# Design review: a minibinder against a Cronobacter DUF1456 family protein

The target is a DUF1456 family protein from Cronobacter, possibly a single domain of it: MDNAQLTVNLKLIASALKLTRHDLVEIVREGGMEISSTHADKWLRAKGATKIATGNSADYGAHINRTETIKDDEFRALCIGLKPWLDKLSAEK

The starting design is a 91-residue minibinder: MSLKEMEKAVEELVKDLKKMSKKEVMDEVEYLVNTKASGFSLELKVIMISVFKMMIKLVPEDDEKEKNEALDDQLDTIKLVLKRVKKRKNQ

Folding the sequences together gives this model.
Amino acid sequence: MDNAQLTVNLKLIASALKLTRHDLVEIVREGGMEISSTHADKWLRAKGATKIATGNSADYGAHINRTETIKDDEFRALCIGLKPWLDKLSAEK
Amino acid sequence: MSLKEMEKAVEELVKDLKKMSKKEVMDEVEYLVNTKASGFSLELKVIMISVFKMMIKLVPEDDEKEKNEALDDQLDTIKLVLKRVKKRKNQ
């Protein structure tokens, strides 16, 4: 399964479980990987999302790709972390 | 489908997967999910296929014990997913 398909699958998982980008950071951490919340958010953004670069850089006005595909190791960490993360939620209820 | 019916379907699916080699699981899991859990939503089928495939991919090809332990761990994961999804739909 390629990374583009893994990203579609991630979006479906996040939709089904109502996961925020912060939930994804926590889940992946449970699976042994540290990522930023911005990195997780890039997985969830619509395909082709861009933003025009701002500030005093030489890239002013350039389109910046604001999306990411999820990699095999990241998706694995998500799958590993999902069970302990869900266990914590079930214990609270 | 009730939560108990969904859990039973996944238990039977895992029982079938345990009879297979790693290669057979990787080749067949999508077909088995679509036939044995045909009443599940697209999202749930994707979660199941993704969890089974990603975790089995890392098992050594000749380690039947590790394969079966991974499948049991993923069954537990999927049961927790089903509980969360069913709870949210009832609210």
């Amino acid at each position: 399964m390629d990374n583009a398909q893994l990203t579609v699958n991630l979006k479906l998982i996040a939709s089904a479980l109502k996961l925020t980008r912060h939930d994804l950071v926590e889940i992946v951490r449970e699976g042994g990987m540290e990522i930023s919340s911005t990195h997780a958010d890039k997985w969830l953004r619509a395909k082709g999302a861009t933003k025009i670069a701002t500030g005093n850089s030489a890239d002013y006005g350039a389109h910046i790709n604001r999306t990411e595909t999820i990699k095999d190791d990241e998706f694995r960490a998500l799958c590993i972390g999902l069970k302990p993360w869900l266990d914590k939620l079930s214990a609270e209820k | 489908m009730s939560l108990k019916e969904m859990e039973k379907a996944v238990e039977e699916l895992v029982k079938d997967l345990k009879k297979m080699s790693k290669k057979e699981v990787m080749d067949e899991v999508e077909y088995l999910v679509n036939t044995k859990a045909s009443g599940f939503s697209l999202e749930l089928k994707v979660i199941m296929i993704s969890v089974f495939k990603m975790m089995i991919k890392l098992v050594p090809e000749d380690d039947e014990k590790e394969k079966n332990e991974a499948l049991d761990d993923q069954l537990d994961t999927i049961k927790l997913v089903l509980k969360r999804v069913k709870k949210r739909k009832n609210q």

The site is mostly helical. Target residues L12, I13, A16, L17, F75, C79, I80, L82 and L86 form a nonpolar surface, with polar N9 and charged K18, D72, R76, K83 and D87 around it. The binder meets this surface mainly through helix 3, from E43 to K57, and helix 4, from D76 to R88.

All structures here are computer models, and the binding effects are predicted from them rather than measured. Each candidate carries one binder mutation and is compared with the parent sequence, meaning the best design up to that point.

1. R84F replaces a helix 4 arginine that hydrogen-bonds to the backbone of target L17 and lies against target L17 and W85. Against the parent sequence, R84F likely ties on binding and is not kept. The ring touches target L17, L86 and L89, so new nonpolar contact may offset the lost hydrogen bond.

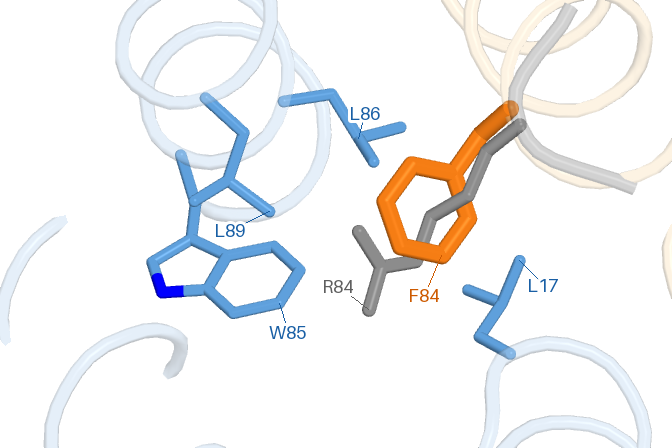
Binder mutation R84F, with the old side chain in gray, the new one in orange, and target L17, W85, L86 and L89 in blue. In every panel, a dashed line is a polar contact in that particular model; the text goes by what most predictions agree on, which may be fewer bonds.

2. V46T puts a hydroxyl on a helix 3 residue that rests against target N9 and L12. Compared with the parent sequence, its predicted binding is equivalent, and valine stays. Threonine touches the same residues, probably because it has nearly the same shape.

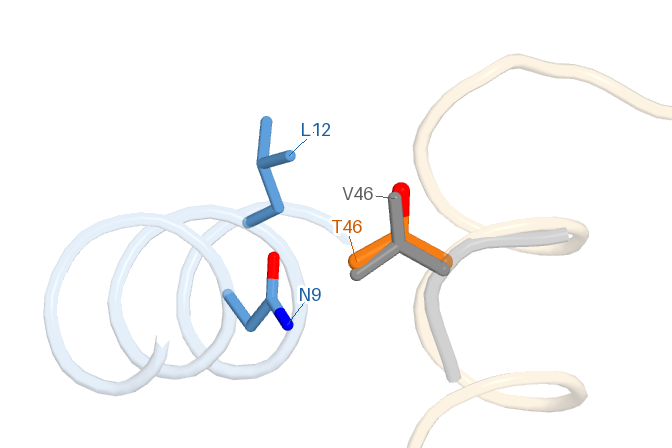
V46T beside target N9 and L12.

3. L80D places an acid in helix 4, where leucine contacts target K83, L86 and D87. The variant probably binds the target worse and is dropped. Aspartate forms a salt bridge with target K83 and still touches L86, but sits near the negative D87. That repulsion and the smaller nonpolar surface plausibly outweigh the new ion pair.

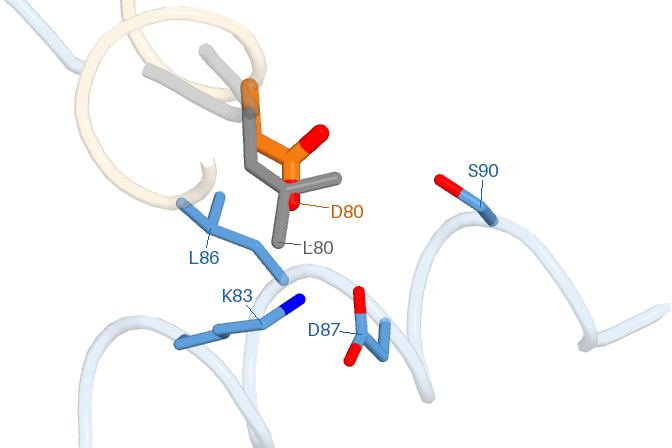
L80D with target K83, L86, D87 and S90.

4. K87D reverses the charge of a helix 4 residue that has no lasting contact with the target. Against the parent sequence, it likely ties on binding, so lysine remains. The aspartate only grazes target K93, which suggests the position is too peripheral for its charge to matter much.

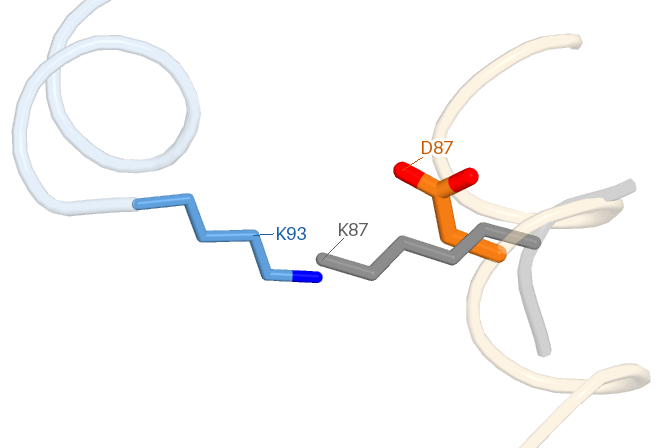
K87D near target K93.

5. E43H changes a helix 3 glutamate lying against target L12 and A16. Its computed binding is judged equivalent to that of the parent sequence, which stands. Histidine keeps both contacts and adds target S15. The position seems to supply surface for packing, with little need for a negative charge.

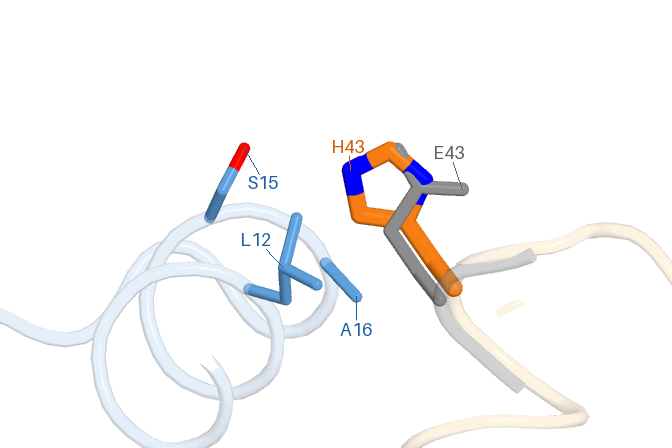
E43H with target L12, S15 and A16.

6. L80K puts a positive charge in place of the leucine that meets target K83, L86 and D87. The variant probably binds about equally and is not carried forward. Lysine still lies on target L86 and forms a salt bridge with D87, though it approaches the positive K83. Elsewhere, binder D76 pairs with target K83, and helix 3 gains some packing. Unlike aspartate, lysine has a long hydrocarbon stem that may stand in for leucine.

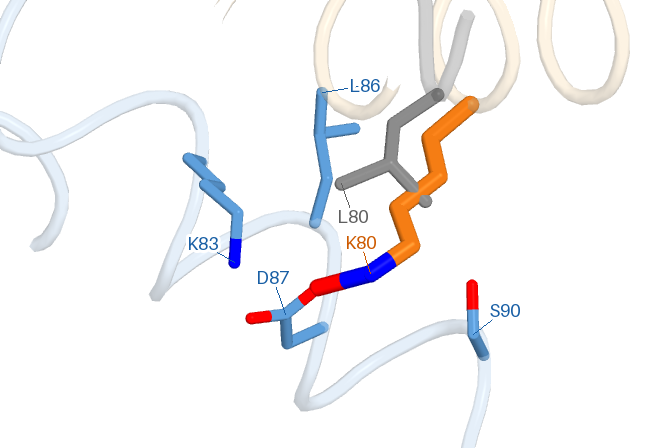
L80K with target K83, L86, D87 and S90.

7. S50F enlarges a helix 3 serine that hydrogen-bonds to target N9 and touches target F75. Against the parent sequence, S50F likely loses on binding by a wide margin and is discarded. The modelled complex is too uncertain to read contacts from. A reasonable inference is that the chains sit too close here to admit a ring, which also cannot make the serine's hydrogen bond.

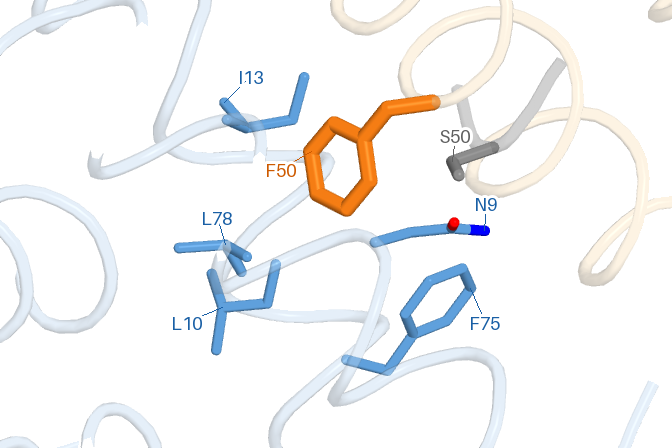
S50F among target N9, L10, I13, F75 and L78.

8. T77Q lengthens a helix 4 residue that sits against target L82 and K83. Its predicted binding is worse than that of the parent sequence, so threonine stays. Glutamine hydrogen-bonds to the backbone of target C79 and still touches K83, but leaves L82, while binder D76 loses its contact with target K83. The new bond may not repay the lost packing and the cost of fixing a flexible polar side chain.

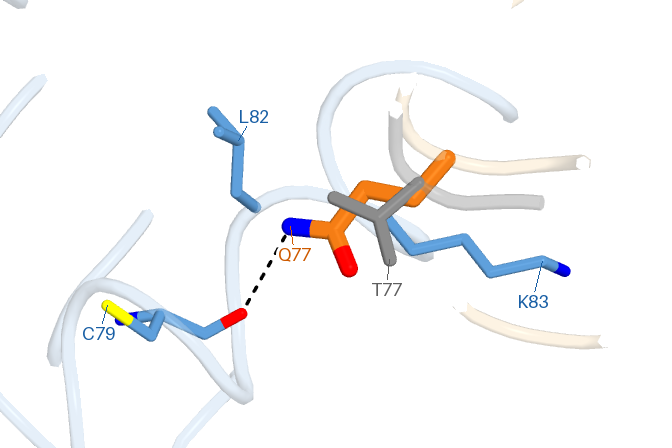
T77Q with target C79, L82 and K83.

9. L80Y brings an aromatic ring to the leucine position facing target K83, L86 and D87. The variant probably binds far worse and is dropped. No reliable binding arrangement emerges, so the cause is uncertain, but a large, rigid ring may fit poorly against this target helix.

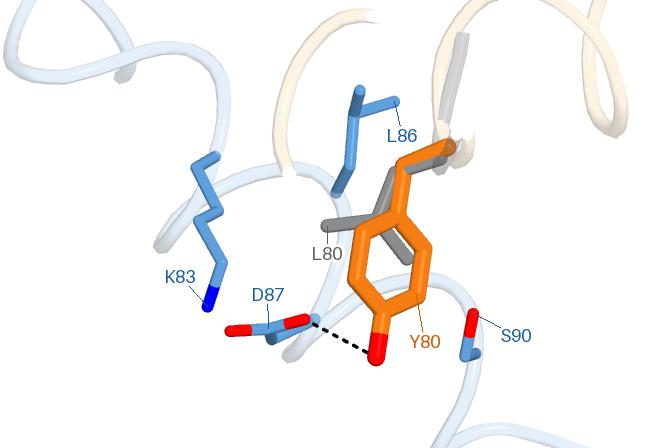
L80Y with target K83, L86, D87 and S90.

10. L80I swaps the same leucine, against target K83, L86 and D87, for its isomer. Against the parent sequence, it likely loses heavily on binding, and leucine remains. Again the binder cannot be placed with confidence. Isoleucine matches leucine in size and is similarly hydrophobic, but branches nearer the backbone, which suggests that shape matters here.

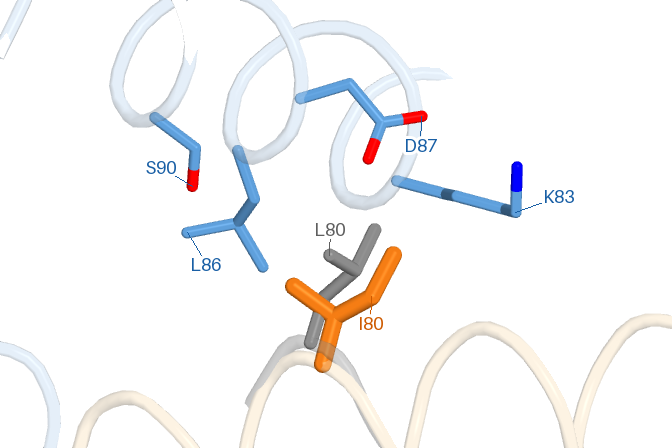
L80I with target K83, L86, D87 and S90.

11. K67L replaces a helix 4 lysine that makes no consistent contact with the target. Its predicted binding is far better, and it becomes the parent sequence. Leucine does not settle against the target either. Elsewhere, binder L42 and I47 gain contacts with target L12 and L17, respectively, while binder L58 and D76 lose their packing against target R76 and K83. These shifts do not clearly explain so large a gain. Leucine may stabilize the helix or its packing within the binder.

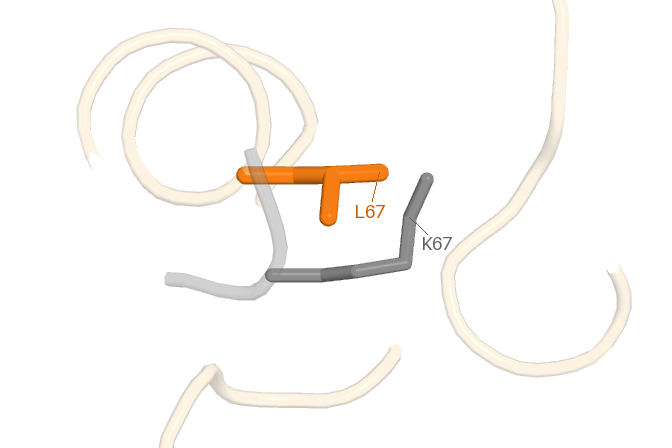
K67L, with no target residue close enough to be drawn.

12. L80F alters the helix 4 leucine, which in this parent sequence touches only target L86. The variant probably binds far worse and is not kept. Phenylalanine reaches target K83, L86 and D87, and binder D76 gains a salt bridge with target K83, so the contacts do not explain the loss. Taken with tyrosine, the result suggests that a ring is hard to accommodate here.

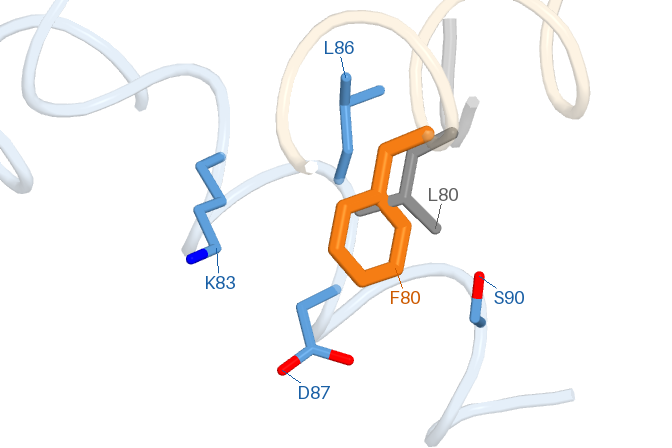
L80F with target K83, L86, D87 and S90.

13. R88L removes the charge from a helix 4 residue that leans on K18, in a target loop. Against the parent sequence, R88L likely wins on binding and is carried forward with K67L. Leucine touches both target L17 and K18. Binder R84 shifts onto target L86, giving up target W85 and its hydrogen bond to the L17 backbone. The gain may come from covering more nonpolar surface and removing a positive charge beside the target's lysine.

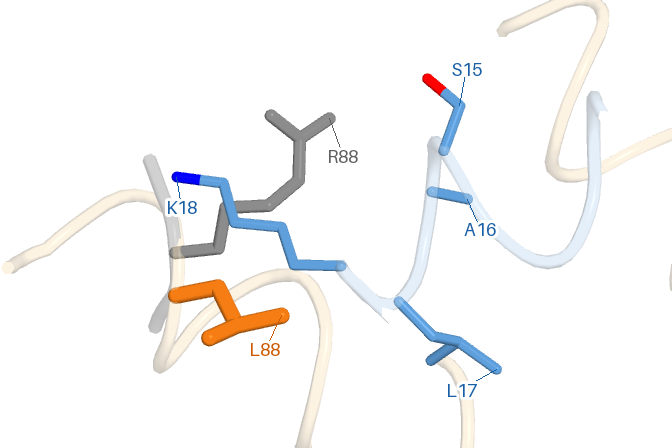
R88L with target S15, A16, L17 and K18.

14. M55G removes a helix 3 side chain that contacts target C79 and I80. Its computed binding is judged better, and the mutation joins the parent sequence. Glycine only brushes target I80, but binder M54 gains a backbone hydrogen bond to target R76. Binder K57 also regains its salt bridge with target D72, and binder D76 its contact with target K83, while binder I47 leaves target L17. Glycine usually costs helix stability, so the benefit may come from letting neighboring residues settle closer to the target.

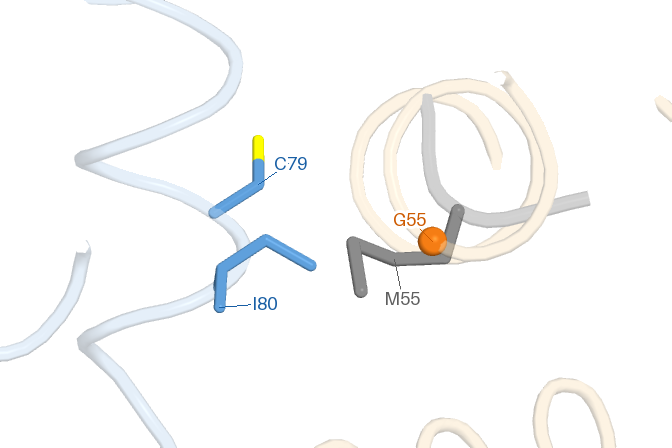
M55G beside target C79 and I80.

15. M54Q makes a polar residue of the helix 3 methionine that lies on target F75, R76 and C79 and has a backbone hydrogen bond to R76. The variant probably binds about equally, and methionine stays. Glutamine covers the same residues, although that hydrogen bond and the salt bridges from binder K57 and D76 disappear. A side chain of similar length may be enough to fill this space.

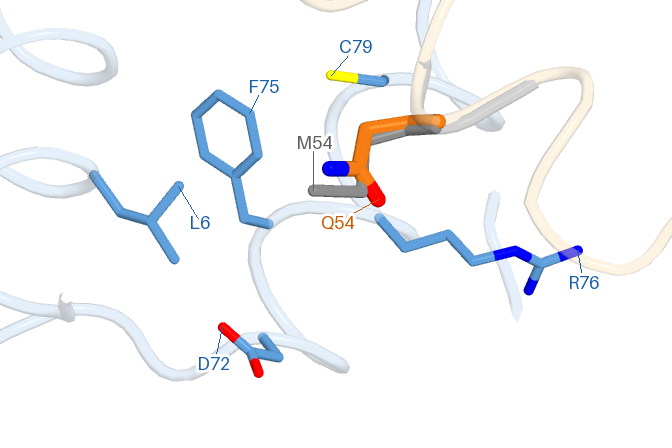
M54Q among target L6, D72, F75, R76 and C79.

16. V46T returns in the current parent sequence, where the valine still meets target N9 and L12. It likely ties on binding and is again left out. The contacts are unchanged, which supports the reading that shape counts for more than polarity at this position.

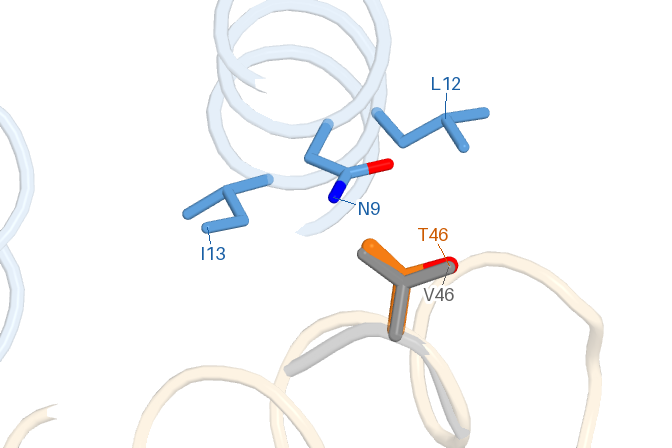
V46T with target N9, L12 and I13.

17. K57Y replaces a helix 3 lysine that forms a salt bridge with target D72 and lies along target R76. Its predicted binding is equivalent to that of the parent sequence, which is retained. Tyrosine keeps the contact with target R76 but loses the salt bridge. The backbone hydrogen bond of binder M54 and the salt bridge of binder D76 also go. Ring packing may compensate, or these polar links may contribute little.

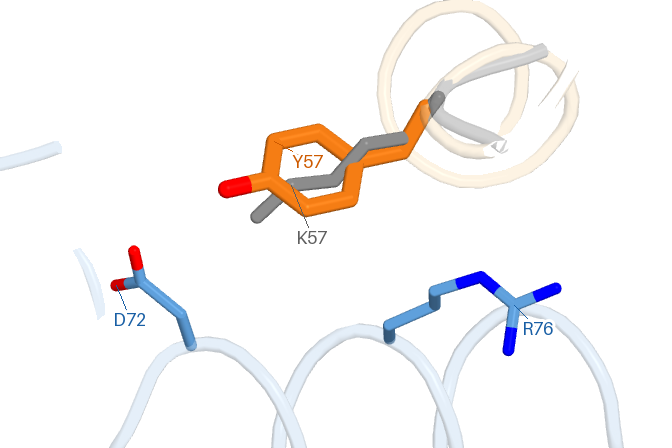
K57Y with target D72 and R76.

18. L58E puts an acid in the loop after helix 3, where leucine touches target R76. The variant probably binds about equally and is not adopted. Glutamate hardly reaches that arginine and forms no salt bridge, and binder M54 loses its backbone hydrogen bond. The acid may simply stay in water, gaining little from the nearby positive charge.

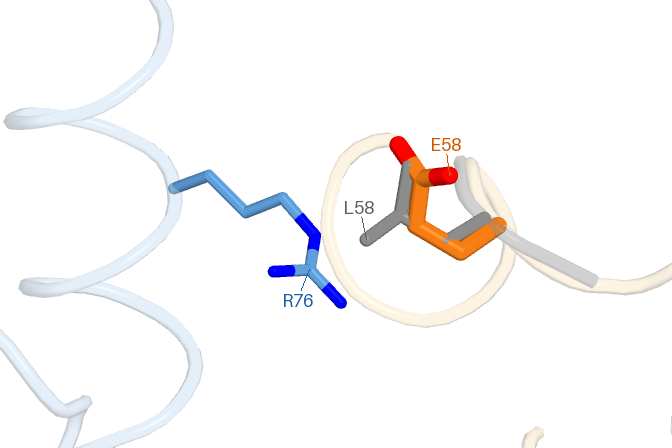
L58E near target R76.

19. T77H introduces a ring at the helix 4 threonine, which now touches only target K83. Against the parent sequence, it likely ties on binding, so threonine stays. Histidine lies against target L82 and K83 and hydrogen-bonds to the K83 backbone, while binder D76 and L80 lose their contacts with that lysine. These changes may cancel, and reaching target L82 may be why histidine is tolerated where glutamine, in an earlier parent sequence, is not.

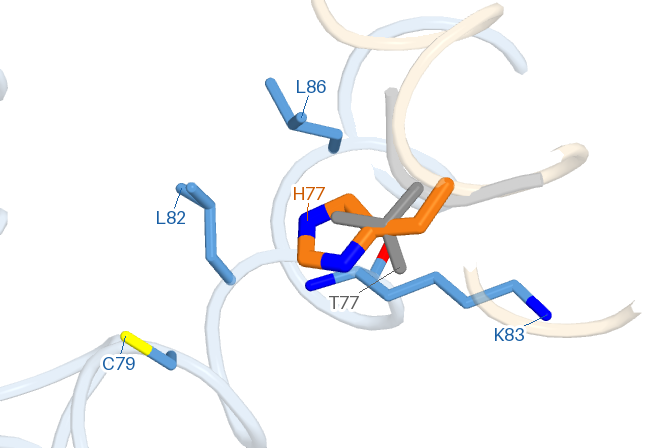
T77H with target C79, L82, K83 and L86.

The best design overall carries K67L, R88L and M55G, and is predicted to bind far better than the start: MSLKEMEKAVEELVKDLKKMSKKEVMDEVEYLVNTKASGFSLELKVIMISVFKMGIKLVPEDDEKELNEALDDQLDTIKLVLKRVKKLKNQ

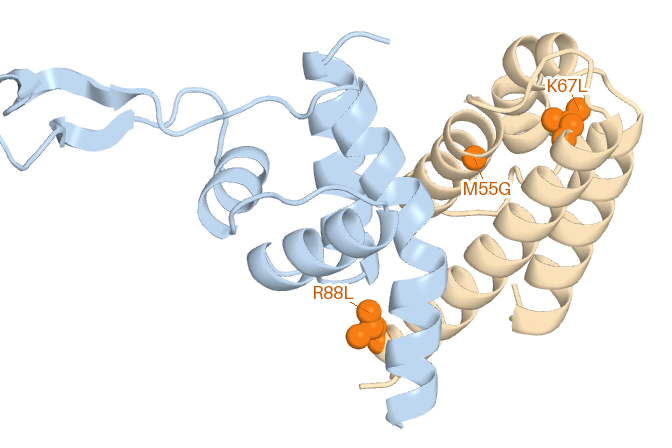
The whole final complex, with the target in pale blue, the binder in pale orange and the side chains that differ from the start as orange spheres.

The predictions favor a binder that covers the target's nonpolar surface with two closely fitted helices. On helix 3, binder L42, E43, V46 and I47 cover the target stretch from N9 to A16, while binder S50 and M54 meet target F75. The favored residues are a small serine at 50 and glycine at 55, with valine or threonine at 46 and methionine or glutamine at 54. On helix 4, binder position 80 faces target K83 and L86 and does best with leucine or lysine. Position 77 accepts threonine or histidine, position 84 accepts arginine or phenylalanine, and leucine is favored at 88, against target L17 and K18. Leucine is also strongly favored at binder position 67, outside the interface.

Binder K57 pairs with target D72, and binder D73 and D76 with target K83, but the charge changes tried at binder positions 43, 57, 58 and 87 leave predicted binding about the same. The predictions argue against glutamine at 77 and aspartate at 80, and most strongly against phenylalanine at 50 and isoleucine, phenylalanine or tyrosine at 80.